# Mutating an antibody against a fungal Apple domain

The target is an Apple domain-containing protein from Penicillium brevicompactum. The binding site lies mostly on its strands and neighboring loops, mixing aromatic side chains with acidic ones.

Target sequence: MPSIYASVFLATALALSGAQASSECYQSVHNSTMGFFSGAAFSFSYEVQTAADCLNWCGSLEKCQAWLYVGTECDLYRTAPLSVAEIPGFTLGACV

The starting antibody Fv: VH: EVQLQQSGAELVKAGASVKLSCPASGLSIKNSIIHWVKQRPEQGLEWIGRILVSYAYTKFDPKFQGKATITADTSSNTAYLQLSSLTSEDTAVYYCARVGENNTLYWGQGTTLTVSS VL: DIQMTQSSSSFSVSLGDRVTITCKATEDIYNKLAWYQQKPGSAPRLLISGASTLQTGVPSRFSGSGSGKDYTLSITSLQTEDVATYYCQQNYSDPLTFGGGTKLEIK

The predicted pose of the binder on its target:
């Protein structure tokens, strides 16, 4: 039984060989992870109470491929990050 | 009562750097987002960038990348804007502002920076 | 970047007039728009958030409306203290951007 907490690929490795489209990458959650993007976020809010709310907001928007959550700030991106780093306090939703 | 207590004026020579202060009272900036905005009479209002203080997470308008640095010191409850390699184009009023509801801004009184040749 | 255009840089107005100031965005900003008032020598003051929400302490003669790309600030029964420059600002997308301002002048 893979842990669902920290390993998005463990959840997908059991069932979905090659099944994830790039448009569903926002569901791949990485705790303590910051993403570095080539462009600006296409939208943001300082009033998002949980990482799950940030994920759900991204999922409501067709153009949202990734999100970054820190404090109560949620940043939404059209692209995957170029690179990532382990940084406490950040939560990233993206294929990495 | 929340106040951002910017100094009124700074005079600095071209080519130097300056660090403008935004001391806060009536709130802890630790849990705040602080913006910086430039105003010149004929250029209007230009957003420079912001800092999410607890995480030192900054964002900038690309026009100010390499010109501006935004920092904060929670022990002094003060945000800072540093401007490097000053030119006459940097002569302006600089505002700091805190974020309210709906991503809105509540402004300090601004610091007038004059860059002399 | 989303550009904000206020098509009039100034209006000559009379006391008691209804005044409408317009602001147009280059993209939909989903009502993520603020209106600021600035008097000479003073910092901008928040009037309206979320396109239409009047801030506490702002007189009820001020109102905001609009959606999509097109937004307005209205002042009914203009008073002398309303002589100022008015800026719209989108806070939907980075970088944050302001309109060029609309100055009200008494004729």
């Amino acid at each position: 039984m893979p842990s669902i907490y920290a390993s998005v690929f463990l959840a997908t490795a059991l069932a979905l060989s090659g099944a994830q489209a790039s448009s569903e990458c926002y569901q791949s959650v990485h705790n303590s992870t910051m993403g570095f993007f080539s462009g600006a976020a296409f939208s943001f809010s300082y009033e998002v109470q949980t990482a799950a709310d940030c994920l759900n907001w991204c999922g409501s928007l067709e153009k949202c491929q990734a999100w970054l959550y820190v404090g109560t700030e949620c940043d939404l991106y059209r692209t995957a990050p170029l690179s990532v780093a382990e940084i406490p306090g950040f939560t990233l939703g993206a294929c990495v | 009562e929340v106040q951002l207590q910017q100094s009124g004026a700074e005079l600095v020579k071209a080519g130097a750097s300056v660090k403008l202060s935004c001391p806060a009272s009536g709130l802890s900036i630790k849990n705040s987002i602080i913006h910086w905005v430039k105003q010149r009479p004929e250029q209007g209002l230009e957003w420079i960038g912001r800092i999410l203080v607890s995480y030192a997470y900054t964002k900038f308008d690309p026009k100010f990348q390499g010109k501006a640095t935004i920092t904060a010191d929670t022990s002094s409850n003060t945000a800072y804007l540093q401007l490097s390699s000053l030119t006459s184009e940097d002569t302006a009023v600089y505002y700091c502002a805190r974020v309210g509801e709906n991503n809105t801004l509540y402004w300090g009184q601004g610091t007038t920076l004059t860059v002399s040749s | 970047d989303i550009q904000m255009t206020q098509s009039s840089s100034s209006f000559s107005v009379s006391l008691g007039d209804r005044v409408t100031i317009t602001c147009k965005a280059t993209e939909d900003i989903y009502n993520k728009l603020a209106w600021y008032q600035q008097k000479p020598g003073s910092a901008p003051r928040l009037l309206i958030s979320g396109a239409s929400t009047l801030q506490t302490g702002v007189p009820s003669r001020f109102s905001g409306s609009g959606s999509g790309k097109d937004y307005t600030l209205s002042i009914t029964s203009l008073q002398t203290e309303d002589v100022a420059t008015y800026y719209c600002q989108q806070n939907y997308s980075d970088p944050l951007t302001f309109g060029g301002g609309t100055k009200l002048e008494i004729k």

Each chain is numbered sequentially, not by an antibody scheme. Binder residues are marked VH or VL. All structures and binding outcomes here are computed, and none has been measured.

## Trial 1: VH Y57L

Is VH Y57L a predicted improvement over the starting design?

Result: No, it is a large step backward. VH Tyr57, in CDR-H2, packs against target Met34, Val70, Glu73 and Phe90 and hydrogen-bonds to Asp75. With leucine, no reliable pose emerges, suggesting that the broad ring, its hydroxyl or both are needed.

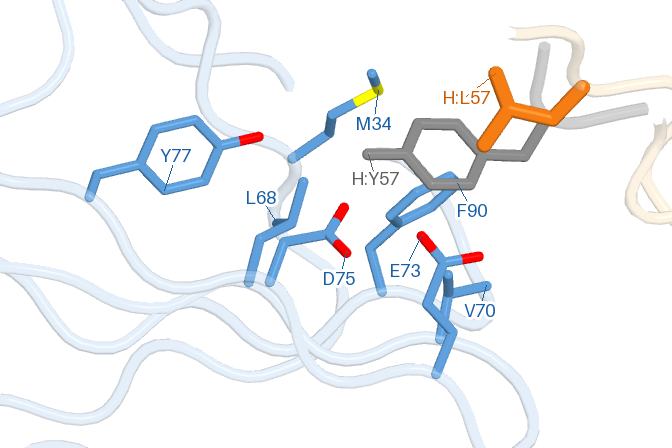
VH Y57L near target Met34, Val70, Asp75 and Phe90, with the old side chain gray, the new one orange and target residues blue. These views use one predicted model apiece and draw its polar contacts as dashes; the discussion ignores those that don't recur across predictions.

## Trial 2: VH E101D

Does VH E101D make the modelled binder stickier?

Result: No, it is about equally sticky. VH Glu101, in CDR-H3, only grazes target Glu47. Aspartate puts its negative charge near that same acid, with no evident cost.

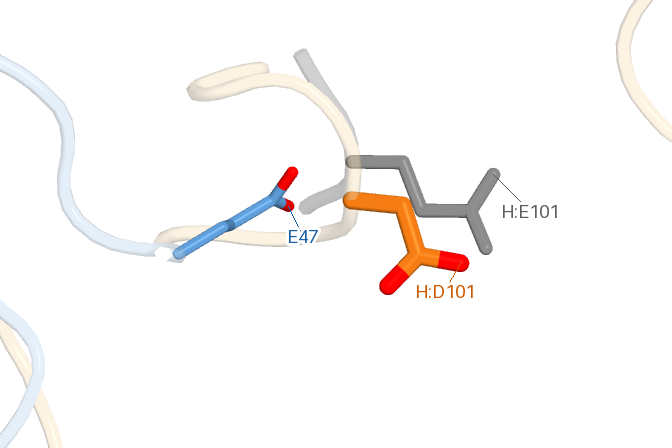
VH E101D beside target Glu47.

## Trial 3: VH H35L

Will VH H35L strengthen predicted engagement with the target?

Result: No, it weakens it greatly. VH His35, in CDR-H1, hydrogen-bonds to target Tyr46. Leucine cannot make that bond, which may be why the variant has no dependable pose.

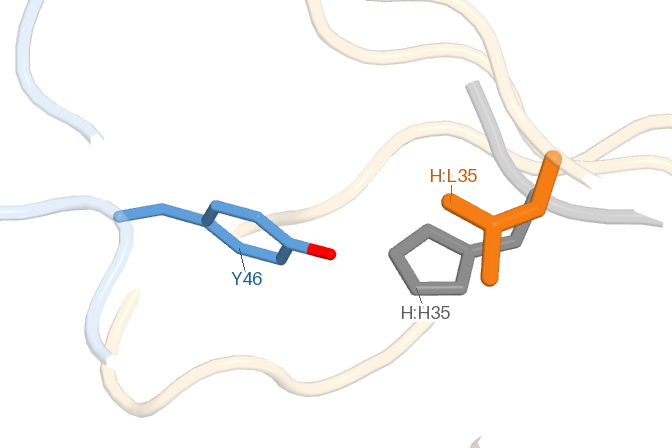
VH H35L beside target Tyr46.

## Trial 4: VL N91L

Does VL N91L improve on the working design's predicted binding?

Result: No, it is a step backward. At this CDR-L3 position, asparagine and leucine both just brush target Phe44, so the contacts leave the loss unexplained.

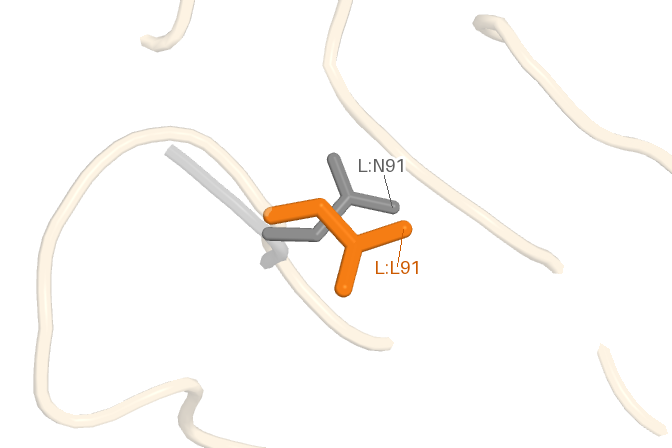
VL N91L, with no target residue close enough to draw.

## Trial 5: VH Y57R

Is VH Y57R expected to make the binder stickier?

Result: No, less sticky. Arginine forms a salt bridge with target Asp75 and still meets Phe90, but gives up tyrosine's packing on Met34, Val70 and Glu73. The pose shifts, breaking the VH His35 bond to target Tyr46 and separating VH Arg50 from Phe44 and VH Leu52 from Val70. A charge pair seems a poor substitute for the ring's fit.

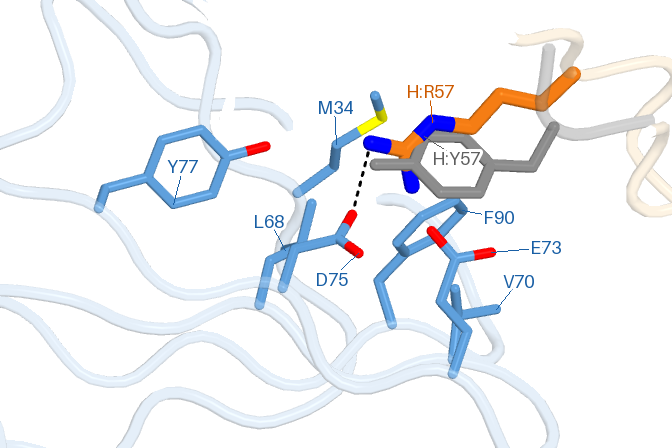
VH Y57R near target Met34, Val70, Glu73, Asp75 and Phe90.

## Trial 6: VH S54I/Y55F/E101D

Will VH S54I/Y55F/E101D let the modelled binder engage more strongly?

Result: No, less strongly. VH position 54 makes no lasting target contact either way. VH Phe55 keeps tyrosine's packing on target Val70 and Gly89 but loses Gly71, and VH Asp101 again approaches Glu47. VH Asn103 gains packing and a backbone hydrogen bond at target Phe44. Since E101D alone is neutral, suspicion falls on the two CDR-H2 mutations, though neither is isolated.

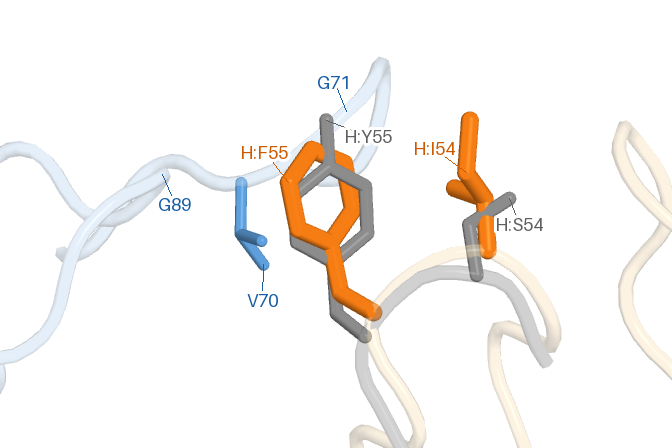
VH Y55F and S54I with target Val70, Gly71 and Gly89.

## Trial 7: VL K32R

Is the VL K32R variant a predicted improvement?

Result: Yes, an improvement, and it becomes the working design. VL Lys32, in CDR-L1, has no steady hold on the target, whereas arginine hydrogen-bonds to the backbone of target Phe44. Its longer reach and additional donors probably let it catch this strand.

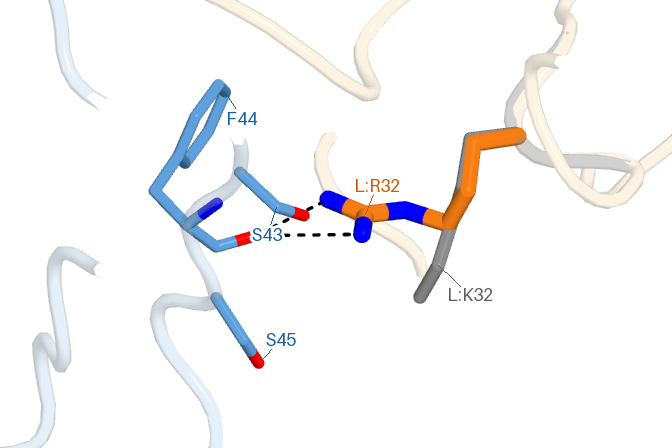
VL K32R near target Ser43, Phe44 and Ser45, with the old binder laid onto the new pose.

## Trial 8: VL L96W

Does VL L96W make the binder stickier in the prediction?

Result: No, less sticky. VL Leu96, in CDR-L3, rests against target Phe44. Tryptophan reaches Tyr46 as well, and VH His35 gains packing on that tyrosine. The added contact does not pay, perhaps because the bulky ring crowds the space.

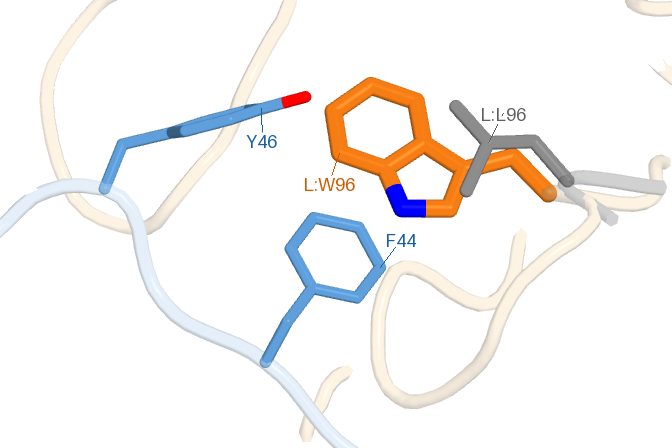
VL L96W beside target Phe44 and Tyr46.

## Trial 9: VH N103D with VL S93A/L96V

Will VH N103D with VL S93A/L96V strengthen predicted engagement?

Result: Yes, greatly, and all three mutations are carried forward. VH Asp103 packs on target Tyr46 as asparagine does, although its charge lies near Glu47. VL S93A trades a hydrogen bond to the target's Ala41 backbone for packing on Phe42, and VL Val96 keeps leucine's contact with Phe44.

VL Asp94 gains a backbone-to-backbone bond with target Ala41, while nearing the like-charged Asp75. Smaller side chains may let CDR-L3 settle against the target, but no single mutation can be credited.

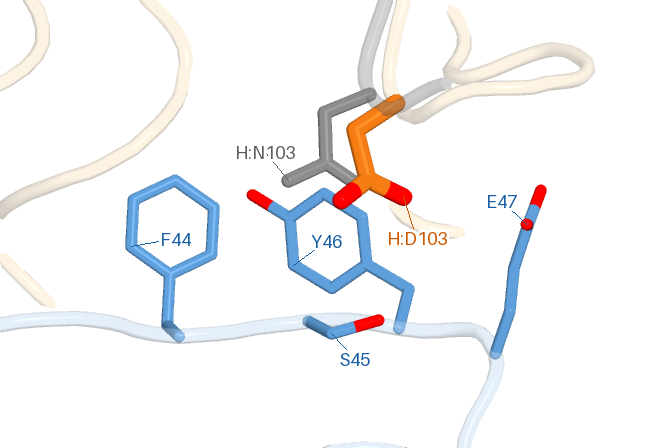
VH N103D near target Phe44, Ser45, Tyr46 and Glu47.

## Trial 10: VL N91I

Is VL N91I predicted to improve on the working design?

Result: No, it is on par and is not kept. Like asparagine, isoleucine only skims target Phe44. VH Tyr55 gains packing on target Phe90, while Tyr46 loses its hydrogen bond with VH Arg50 and its packing with VH Asp103. Neither hydrophobic replacement at VL position 91 helps.

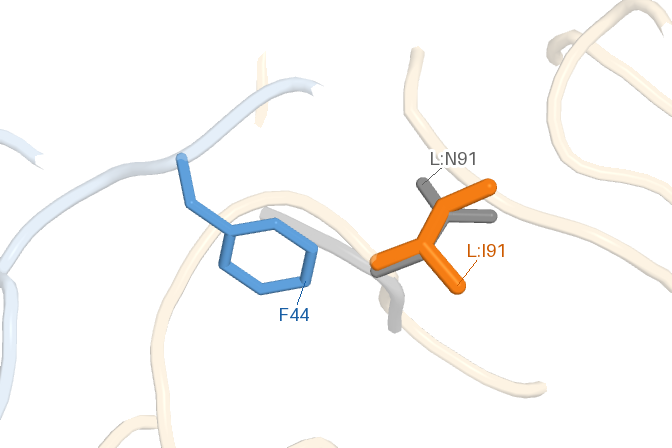
VL N91I beside target Phe44.

## Trial 11: VH E101G

Should VH E101G make the modelled binder stickier?

Result: No, it is about equally sticky, so glutamate stays. Both residues make only glancing contact with target Glu47. Removing the acid could ease repulsion, but this side chain appears to matter little.

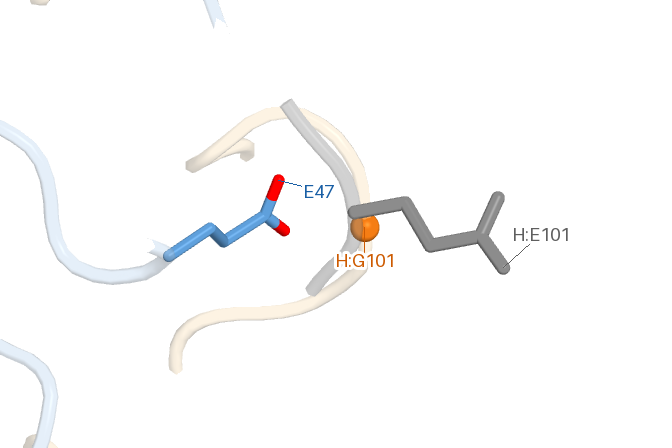
VH E101G beside target Glu47.

## Trial 12: VH R50W/Y55G/Y57R

Is VH R50W/Y55G/Y57R expected to engage the target more strongly?

Result: No, far less strongly, and no trustworthy pose is found. In the working design, VH Arg50 packs on target Phe44 and Tyr46, hydrogen-bonds to Tyr46 and forms a salt bridge with Glu73. VH Tyr55 covers target Val70, Gly71 and Gly89, and VH Tyr57's contacts now include Leu68. Replacing all three strips much of CDR-H2's surface. Y57R is harmful alone in trial 5, but each mutation's share here is unknown.

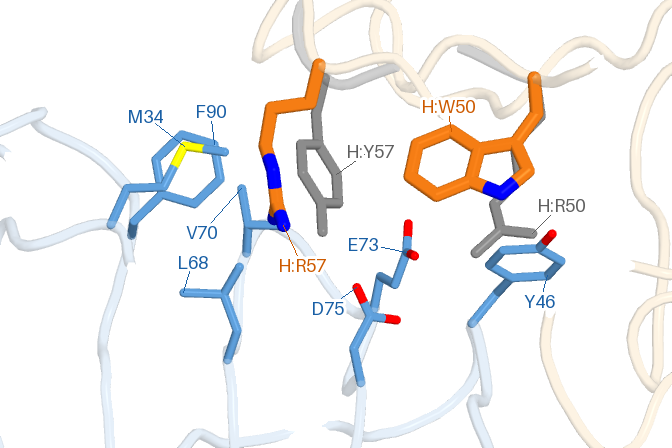
VH Y57R and R50W near target Tyr46, Glu73, Asp75 and Phe90, with the variant laid onto the earlier design's pose.

## Trial 13: VL P95E

Does VL P95E improve predicted binding?

Result: No, it is a large step backward. VL Pro95 hardly meets target Ala40, while glutamate packs against it. VL Asp94 gains packing on target Ala40 and Ala41, and VH Lys59 gains a salt bridge with Glu73. However, VH Arg50 loses its packing on target Phe44 and Tyr46, and VH Tyr57 loses Leu68. Proline may hold CDR-L3 in a shape that supports these central contacts.

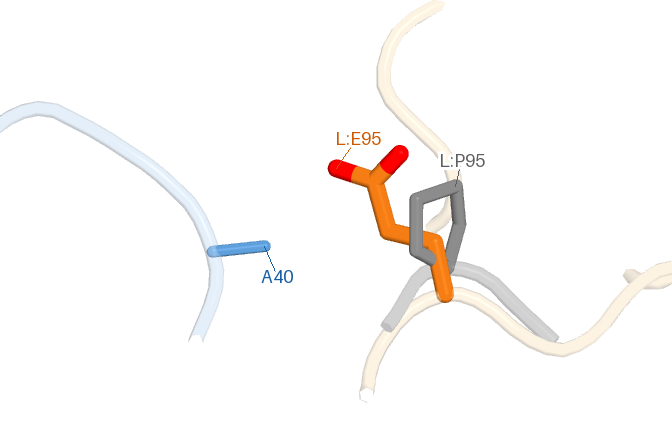
VL P95E beside target Ala40.

## Trial 14: VH S32A

Does VH S32A make the binder stickier, as modelled?

Result: No, about equally sticky, so serine stays. Neither residue at this CDR-H1 position keeps contact with the target, and the hydroxyl seems dispensable.

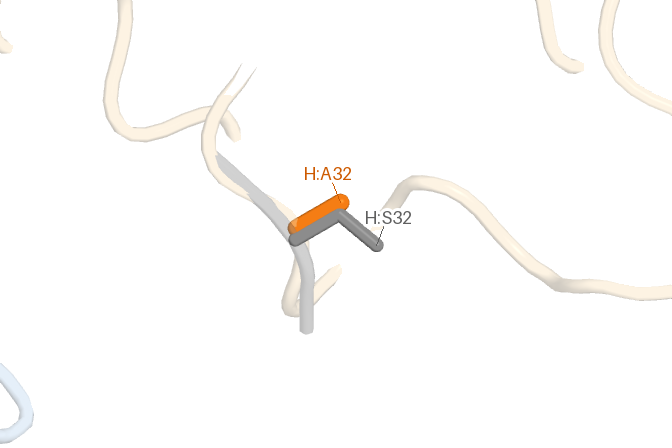
VH S32A, with no target residue near enough to draw.

## Trial 15: VH T104L

Will VH T104L let the modelled binder engage more strongly?

Result: Yes, more strongly, and it joins the working design. Neither threonine nor leucine touches the target steadily. Target Tyr46 even loses its hydrogen bond with VH Arg50 and its packing with VH Asp103, and Glu47 loses a bond to the VH Asn102 backbone. The contacts do not explain the gain; an effect on CDR-H3's shape is one possibility.

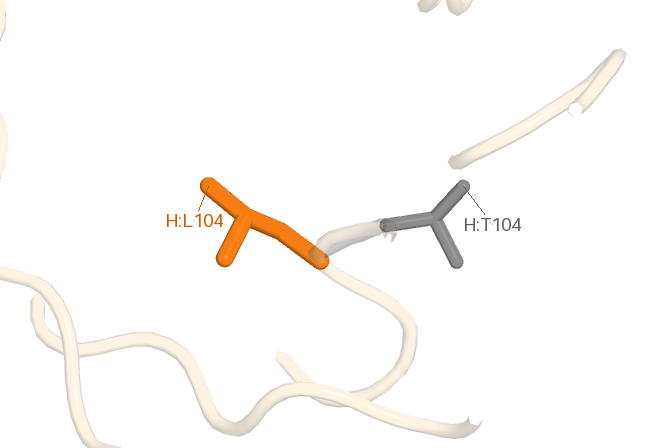
VH T104L, with the old binder laid onto the new pose and no target residue close enough to draw.

## Trial 16: VH L52F

Is the VH L52F variant a predicted improvement?

Result: No, it is on par, so leucine stays. VH Leu52 packs on target Val70, whereas phenylalanine lies against Gly71 and Glu73. One contact patch apparently substitutes for the other.

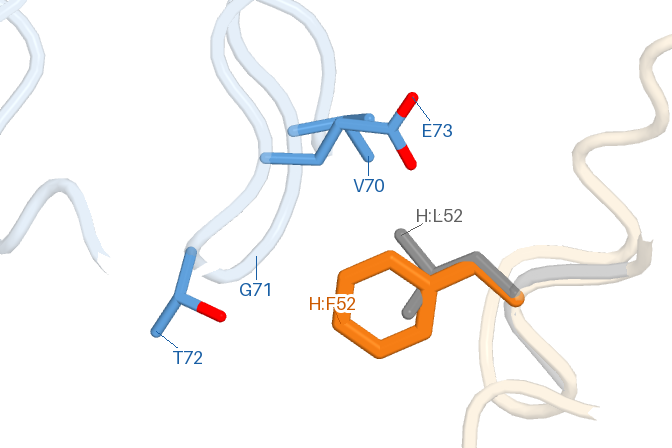
VH L52F near target Val70, Gly71 and Glu73, with the old binder laid onto the new pose.

## What this target wants from a binder

The best design comes from trial 15 and carries VH N103D/T104L and VL K32R/S93A/L96V. Its interface is confidently modelled, and its predicted binding is far better than the starting design's.

Final sequence: VH: EVQLQQSGAELVKAGASVKLSCPASGLSIKNSIIHWVKQRPEQGLEWIGRILVSYAYTKFDPKFQGKATITADTSSNTAYLQLSSLTSEDTAVYYCARVGENDLLYWGQGTTLTVSS VL: DIQMTQSSSSFSVSLGDRVTITCKATEDIYNRLAWYQQKPGSAPRLLISGASTLQTGVPSRFSGSGSGKDYTLSITSLQTEDVATYYCQQNYADPVTFGGGTKLEIK

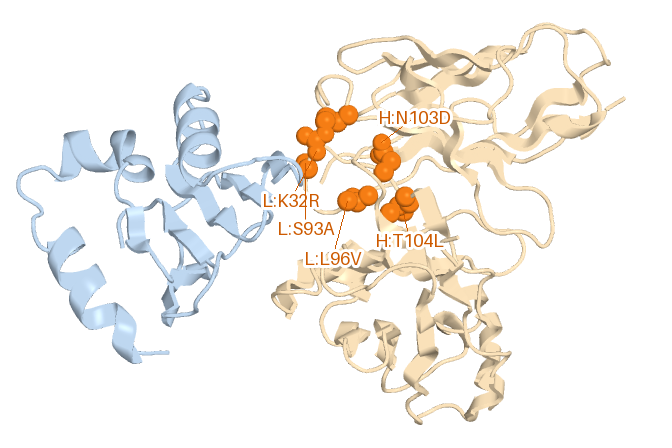
The final complex, with the target pale blue, the binder pale orange and side chains that differ from the start as orange spheres.

The predictions favor tyrosine at VH 57, spanning the target's hydrophobic patch and bonding to Asp75, and histidine at VH 35, bonding to target Tyr46. VH Arg50 and VH Lys59 complement target Glu73 and Asp75, while VH Tyr55 covers Val70, although none of these three is tested alone.

Along the target's Ala41 to Phe44 stretch, the predictions favor arginine at VL 32 to bond with the backbone, and proline at VL 95. Small hydrophobic side chains at VL 93 and 96 do well, but are tested only together with VH Asp103. Leucine is favored at VH 104 for unclear reasons, while VH 32, 52 and 101 tolerate the changes tried.

The predictions argue against leucine or arginine at VH 57, leucine at VH 35 or VL 91, tryptophan at VL 96 and glutamate at VL 95. Extra contacts alone are a poor guide, especially when they come at the expense of the fit around target Phe44 and Tyr46.